Minibinder designs against the heat shock protein DnaJ

The target is the heat shock protein DnaJ from Gammaproteobacteria, or possibly one domain of it.

Target sequence: MDTQAIEQFGQRLLAILQRHPQGLSEHGLLQALRETDEDALGSARLDDSLNLFQTHFILFHALYRLRERLLTGGDETLWIHVLRIQLLPLEENAAQALGGHDPLRDYYLDWSNLEQTSAADVEAMLGRFWQRYLRQDQRVEALRVLELDADADVTAIRDQYRRLAMRHHPDRGGDTATLQAINEAAALLLGKGGSR

Starting binder sequence: DDEEKLKKMKDLIREIFLIIFHYEILEEQVEKNGGEDDEEDEDEQEEFEERIREIFERLERLGLLERFLRRFFLKFRR

Modelled complex:
């Protein structure tokens, strides 16, 4: 997509955002684009993760370029977030701080980040999120098995594991399945591979 | 009715993937810039997590959550 096409896209985004002064999510903005352009950003399958990433990147690239132009004009700026994209009046200090300290600015303005992202890279991104989500859920369950609060530190985990393992030991009449669950929970929380 | 249900599922899938892209890109860029989280970054991450949880609840109300997780996330189990 050439520079002029990006700028024309930015003008369409501006027109939509002006009609929604409370802002739109990225999803809401994409819906509004579809209503004004029957074939905007293609009619690719919604479960095609690479195509959706490319749509996301192109949209954010145009939004960051639009924000640069708005700041030059001196009257408005743009809040850019997946959950809220919103035109804001340029309140002298807050708007400049937002524009100058956005950690995502350089990423989205660099078109090579679109070109260098493969389908495998997008799948890896989704996989990392799922692994994080799954591990957080597993941590909560493991703490529940050890009868600990979410705030338990490593010392509390280790002490409680020792206590529960002694209580449920088979030699003391404990249930083997319960001891196994306790051992598995402790291994997850303490990060053991085979060493204690 | 099935077509309407499918359209709602596609919209929810689209929304959650867009949030995941933003979340993962933000995580990577913060790490590259020194790895220090500040209070604004923590609040933003909590907002992402809350929105994702809301989408999962909507999928559950539509009877689609297990189907969605099986289709898109079970391949990433360990």

All structures and binding effects described here are predicted by a model, and none is an experimental result.

The first design makes Asp11Glu, Tyr23Phe and Asn33Val in the starting binder, which serves as the template. Asp11 and Tyr23, both in the first helix, contact target His27 and Arg132 respectively, while Asn33 grazes target Pro103. The score is essentially unchanged, and the template stays. The longer Glu11 adds a salt bridge to target Arg34, Phe23 turns to target Phe129, and Val33 has no stable partner, with no net benefit.

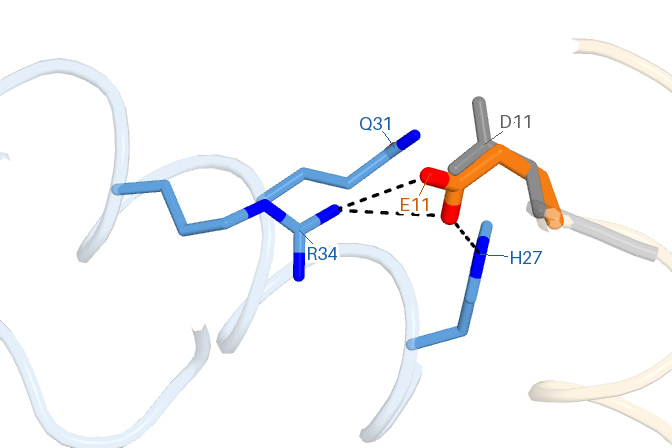
Asp11Glu near target His27, Gln31 and Arg34, with the old side chain in gray, the new one in orange and target residues in blue. Only one of the repeated predictions is pictured each time, with dashes for its possible hydrogen bonds; the description keeps to bonds found in a majority of the models.

Phe21Asp, Asn33Ser and Phe56Ile come next. Phe21 sits among target Leu52, Phe53, His56, Val122, Met125 and Leu126, Asn33 is peripheral, and Phe56 in the second helix rests on target Tyr133. This design is predicted to bind worse and is dropped. Ser33 and Ile56 keep their predecessors' partners, but Asp21 loses target Leu52, Val122 and Leu126. Placing a small, charged side chain in a largely hydrophobic pocket is the likeliest cost.

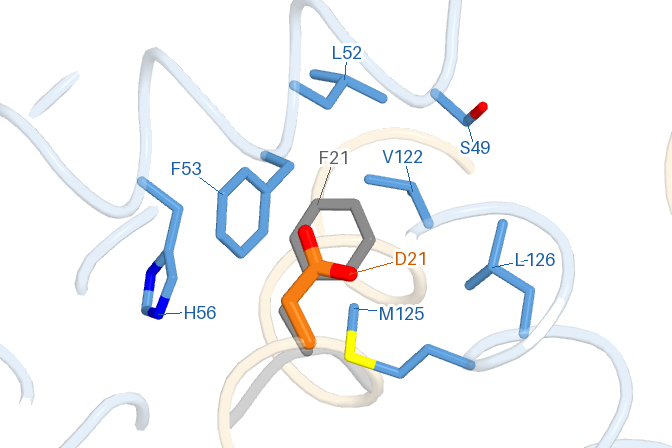
Phe21Asp with target Leu52, Phe53, His56, Val122, Met125 and Leu126.

Another design combines Ile25Val, Phe48Tyr and Arg71Leu. Ile25 packs against target Tyr107, Tyr108 and Met125, Phe48 meets target His81 and Val82, and Arg71 in the third helix pairs with target Asp47. Predicted binding is comparable, so the template is kept. Val25 trades target Met125 for Leu104, Tyr48 retains only target His81, and Leu71 makes no steady contact. The salt bridge from position 71 appears dispensable.

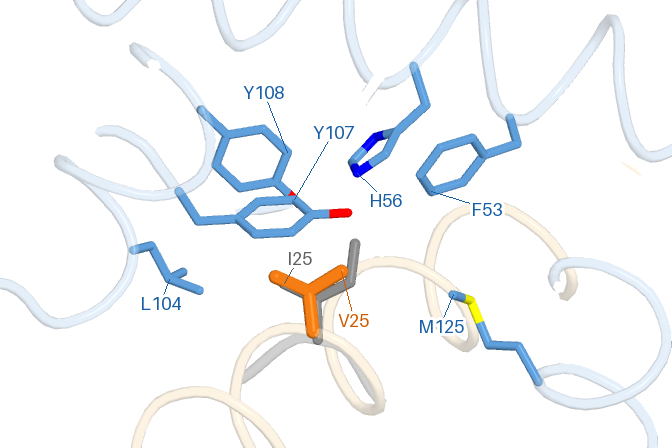
Ile25Val with target Leu104, Tyr107, Tyr108 and Met125.

Arg14Ile, Glu27Phe and Glu49Arg each alter a charge. Arg14 lies against target His27 and Leu52, close to the target's Arg34. Glu27 forms a salt bridge with target Arg132, and Glu49 brushes target Gln136. The result is superior by the score and becomes the template. Ile14 packs against target His27 and Leu46, Phe27 against target Arg132, and Arg49 against target Gln136. Relief of the repulsion between two arginines is a plausible reason, though any of the three mutations could contribute.

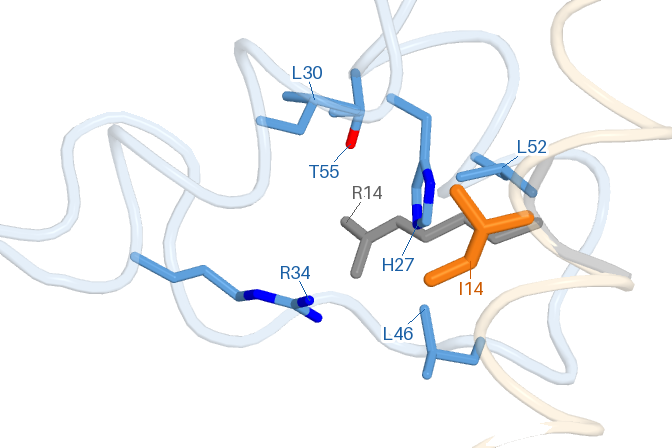
Arg14Ile with target His27, Leu30, Arg34, Leu46 and Leu52.

On this template come His22Tyr, Phe27Asn and Phe73Leu. His22 touches target His81 and Val82, Phe27 leans on target Arg132, and Phe73 in the third helix contacts target Leu126, Phe129 and Trp130. The design scores about level and is not adopted. Tyr22 extends to target Phe60 and Leu104, Asn27 nearly lets go of target Arg132, and Leu73 settles against target Trp130 and Leu134. Gains and losses may cancel, or these positions may simply be tolerant.

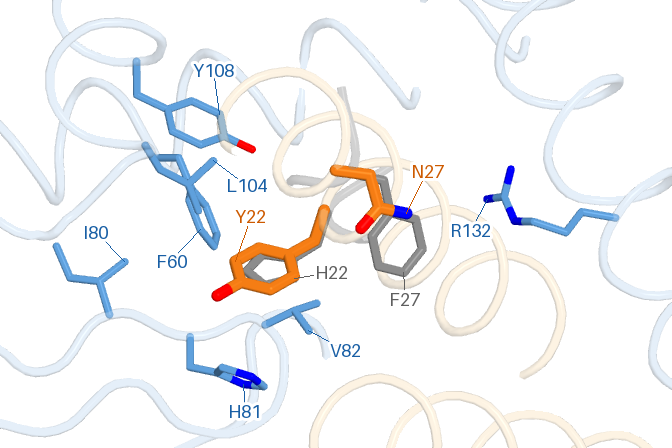
His22Tyr and Phe27Asn with target Phe60, His81, Val82, Leu104 and Arg132.

Leu18Ile, Phe21Met and Ile25Val run along one face of the first helix. Leu18 touches target Glu26, His27, Leu30 and His56, Phe21 occupies its pocket around target Phe53, and Ile25 meets target Tyr107, Tyr108 and Met125. The combination is inferior by the score and is discarded. Ile18 keeps only target Glu26, and Met21 only target Leu52 and Phe53. Val25 shifts as it did in the earlier, neutral design, so poorer filling at positions 18 and 21 is the more probable cause.

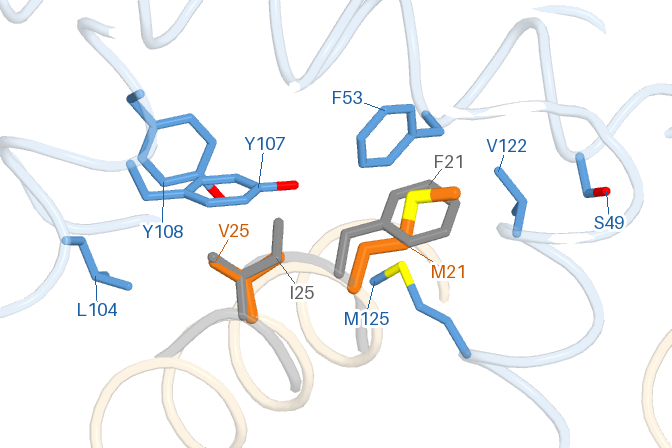
Phe21Met and Ile25Val with target Phe53, Leu104, Tyr107, Tyr108, Val122 and Met125.

The next mutations are Glu44Ser, Phe73Val and Phe76Tyr. Glu44 only skims target His81, and Phe73 lies on target Leu126, Phe129 and Trp130. Phe76 packs against target Leu126, Gly127 and Trp130, with a backbone hydrogen bond to target Gln131. Predicted to bind better, this design takes over as the template. Tyr76 preserves those contacts and adds a hydrogen bond to target Glu123, while Ser44 has no steady partner. Val73 meets target Trp130 and Leu134, and binder Ile16 and Ile20 now reach that tryptophan. Similar repacking accompanied Leu73 without a gain, which points tentatively to the new hydroxyl at 76.

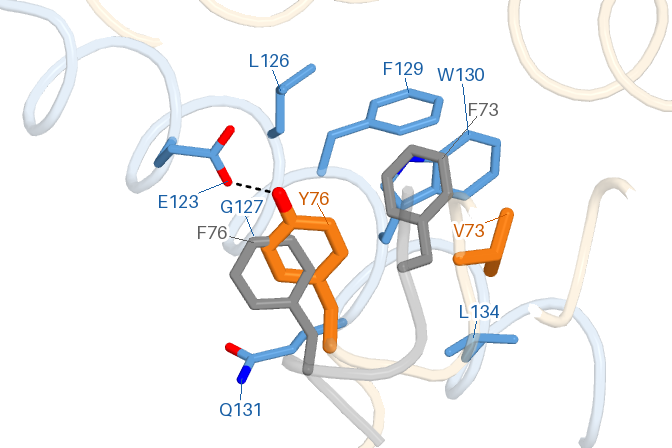
Phe76Tyr and Phe73Val with target Glu123, Leu126, Gly127, Phe129, Trp130 and Leu134.

Asp11Asn, His22Ser and Gln29Ile follow. In the template, Asp11 touches target His27, His22 reaches target Phe60, His81 and Val82, and Gln29 lies on target Pro103 and Tyr107. There is no clear change in score, and the template stands. Asn11 stays on target His27, Ser22 holds only target Val82, and Ile29 adds target Leu104. A ring at position 22 seems unnecessary, unless the extra packing at 29 masks its loss.

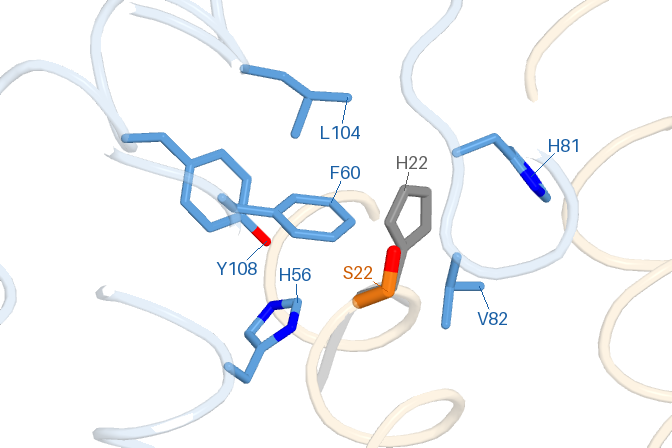
His22Ser with target Phe60, His81 and Val82.

A further design carries Ile14Pro, Ile25Leu and Arg51Asn. Ile14 contacts target His27 and Ala44, Ile25 the target's Tyr107 and Tyr108, and Arg51 the target's Leu83. The model predicts worse binding, and the mutations are left behind. Leu25 and Asn51 keep the old partners, with Leu25 adding target Met125. Pro14 moves to target Leu52, and binder Asp11 loses target His27. Proline cannot donate a backbone hydrogen bond, so a disturbed first helix is a reasonable suspect.

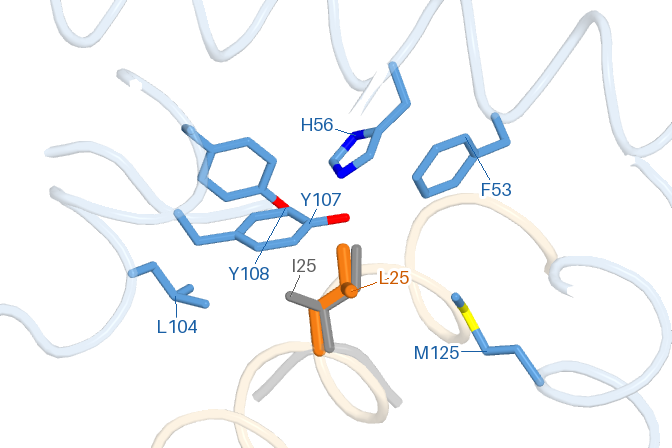
Ile25Leu with target Tyr107, Tyr108 and Met125.

Asp11Leu, Ile20Phe and Arg71His are tested together. Asp11 rests on target His27, Ile20 sits against target Leu126, Phe129 and Trp130, and Arg71 pairs with target Asp47. This design is far inferior by the score and is set aside. Leu11 makes only glancing contact, and His71 gives up a salt bridge whose loss was tolerated before. Phe20 keeps the same partners, but binder Ile14 loses target His27 and binder Ile16 loses target Trp130. The bulkier ring may wedge the helix out of place, although Leu11 could share responsibility.

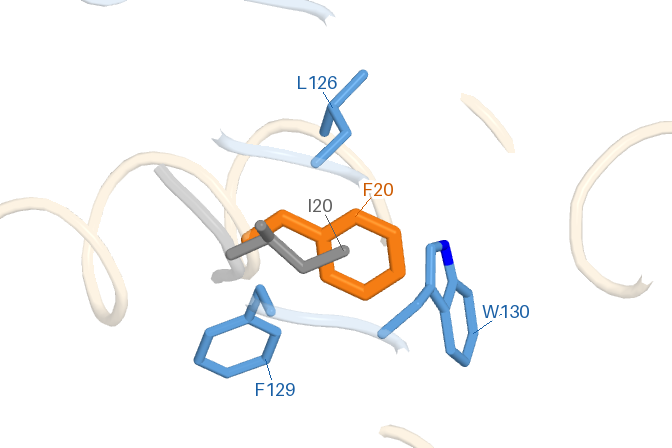
Ile20Phe with target Leu126, Phe129 and Trp130.

Glu15Gln, Glu28Ser and Arg53Asn remove charges from the binder. Glu15 touches target His27, Glu28 forms a salt bridge with target Arg128, and Arg53 grazes target Tyr133 and Val140. Predicted binding holds steady, as does the template. Gln15 keeps its contact, Ser28 has no lasting one, and Asn53 hydrogen-bonds to target Tyr133. None of these charges appears essential.

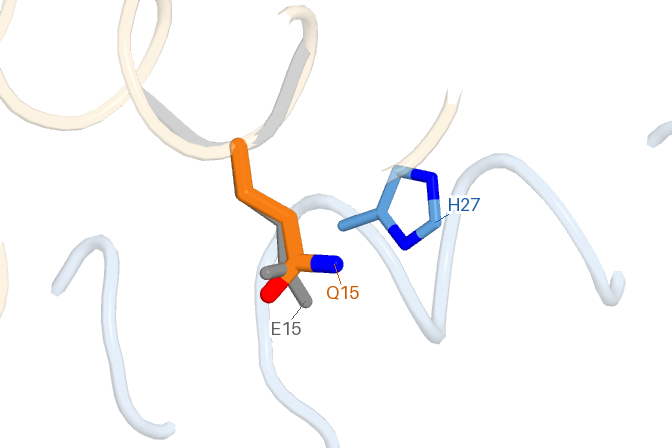
Glu15Gln with target His27.

In the following design the mutations are Asp11Ser, Arg49Gln and Val73Tyr. Asp11 contacts target His27, Arg49 target Tyr133 and Gln136, and Val73 target Trp130 and Leu134. It proves inferior by the score and is not kept. Ser11 hydrogen-bonds to target His27, Gln49 retains just a light touch on target Gln136, and Tyr73 adds target Tyr133. Lost packing at 49 or crowding at 73 could be responsible, but the contacts do not settle it.

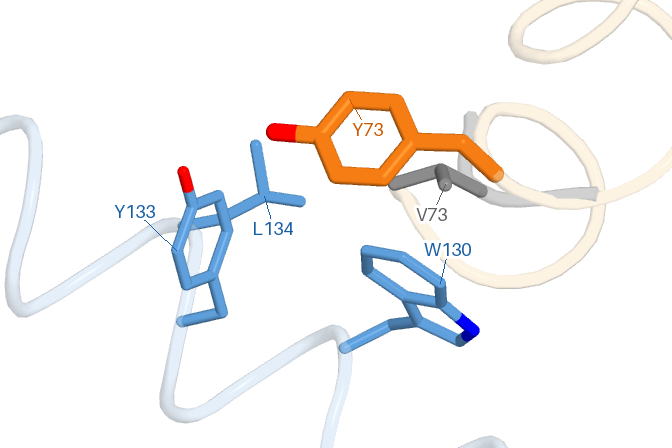
Val73Tyr with target Trp130, Tyr133 and Leu134.

His22Ser returns, now with Glu28Gly and Arg53Lys. The original residues touch, respectively, the target's Phe60, His81 and Val82, its Arg128, and, lightly, its Tyr133 and Val140. The score hardly moves, leaving the template in place. Ser22 again keeps only target Val82, Gly28 loses the salt bridge, and Lys53 remains marginal. With no Ile29 to compensate, this strengthens the inference that the ring at 22 contributes little.

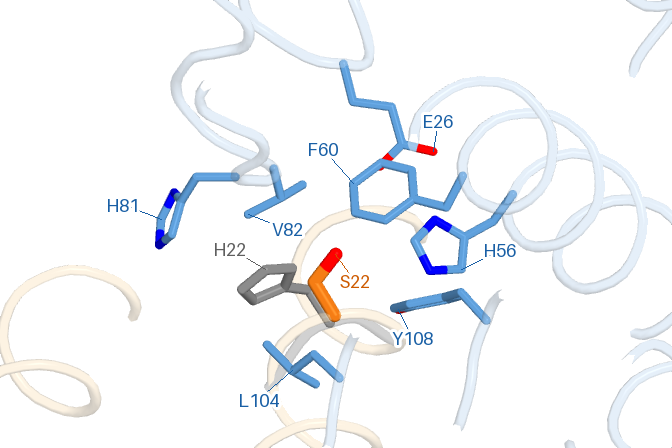
His22Ser with target Glu26, His56, Phe60, His81 and Val82.

Tyr23His and Phe27Tyr are then combined with Arg53Lys. Tyr23 packs against target Phe129, while Phe27 and Arg53 have only faint contact, mainly with target Arg132 and Tyr133 respectively. The design is predicted to bind about as well as the template, which is retained. His23 stays on target Phe129, Tyr27 lies more closely against target Arg132, and Lys53 grazes target Tyr133. These conservative swaps seem to leave the interface much as it was.

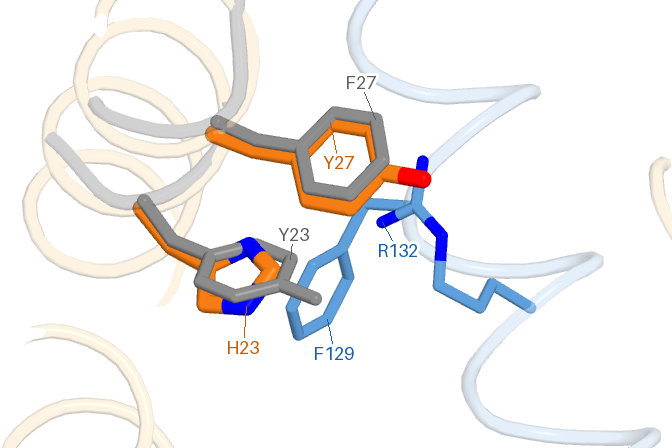
Tyr23His and Phe27Tyr with target Phe129 and Arg132.

Gln29Val is paired with Phe48Met. Gln29 lies against target Pro103 and Tyr107, and Phe48 against target His81 and Val82. The pair is superior by the score and gives a new template. Val29 packs on target Pro103 and Leu104, Met48 adds target Leu83, and binder Ser44 gains a hydrogen bond to target His81. Flexible methionine may follow this surface better than a rigid ring. Valine also suits its nonpolar neighbors, though the similar Ile29 appeared in a neutral design, and neither mutation is tested alone.

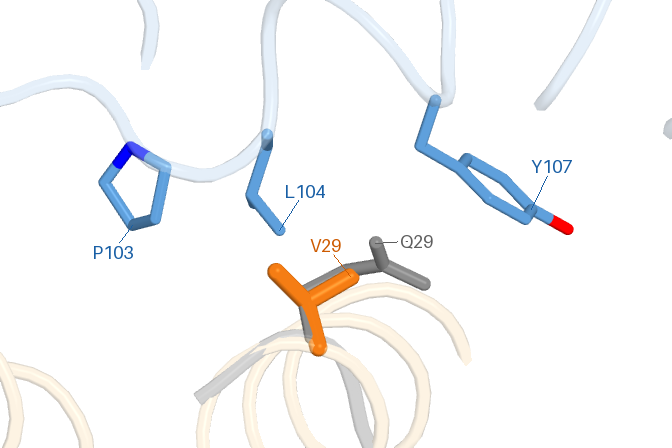
Gln29Val with target Pro103, Leu104 and Tyr107.

Glu24Asp and Glu28Ala shorten neighboring acidic side chains. Glu24 packs against target Met125 and Phe129 and forms salt bridges with target Arg128 and Arg132, while Glu28 also pairs with that Arg128. The score shows no real difference, so the template remains. Asp24 keeps target Met125 and Arg128, and Ala28 makes no steady contact. A reduced set of charge pairs apparently suffices here.

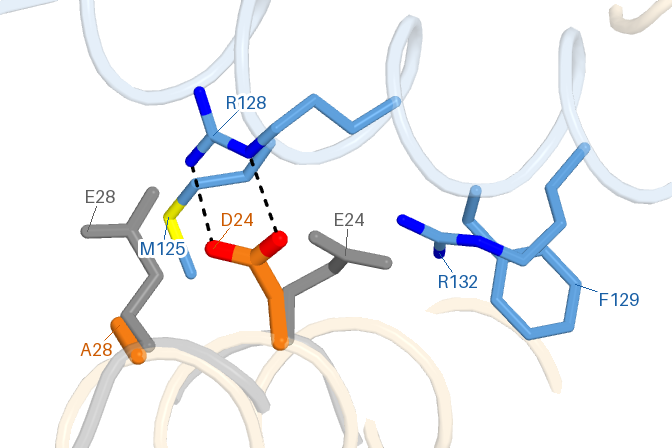
Glu24Asp and Glu28Ala with target Met125, Arg128, Phe129 and Arg132.

The best design overall carries Arg14Ile, Glu27Phe, Gln29Val, Glu44Ser, Phe48Met, Glu49Arg, Phe73Val and Phe76Tyr. It is predicted to bind far better than the starting binder, and its interface is modelled with confidence.

Final binder sequence: DDEEKLKKMKDLIIEIFLIIFHYEILFEVVEKNGGEDDEEDEDSQEEMRERIREIFERLERLGLLERFLRRFVLKYRR

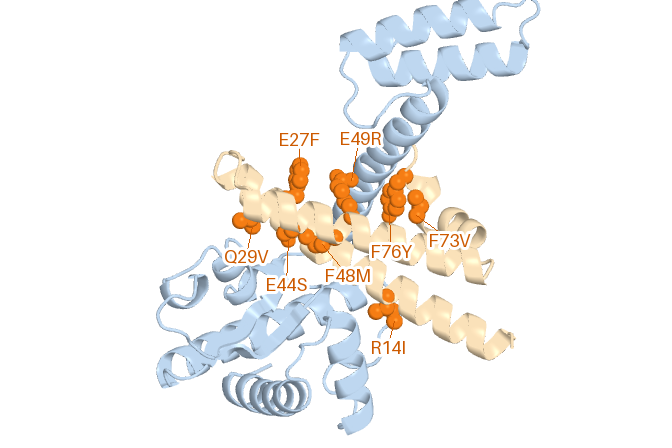
The final complex, with the target in pale blue, the binder in pale orange and side chains that differ from the start as orange spheres.

The predictions favor a binder whose first helix presents a well-fitted hydrophobic face, although every inference rests on mutations made in groups. That means Phe21 in the pocket formed by target Leu52, Phe53, His56, Val122 and Met125, Leu18 beside target Glu26 and His27, and Ile20 against target Leu126, Phe129 and Trp130. Binder position 14 does well with a nonpolar residue near target Leu46 and Arg34, and positions 25 and 29 with branched aliphatic residues along the target's Pro103 to Tyr108 stretch.

From the other helices, the predictions favor Met48 on target His81, Val82 and Leu83, a modest hydrophobic residue at 73 beside target Trp130, and Tyr76 reaching target Glu123. Binder positions 22, 23, 28 and 53 look tolerant, and peripheral salt bridges seem to add little. The features to avoid, each seen in lower-scoring designs, are a charged or slimmer residue at 21, isoleucine at 18, an aromatic ring at 20, and proline or a positive charge at 14.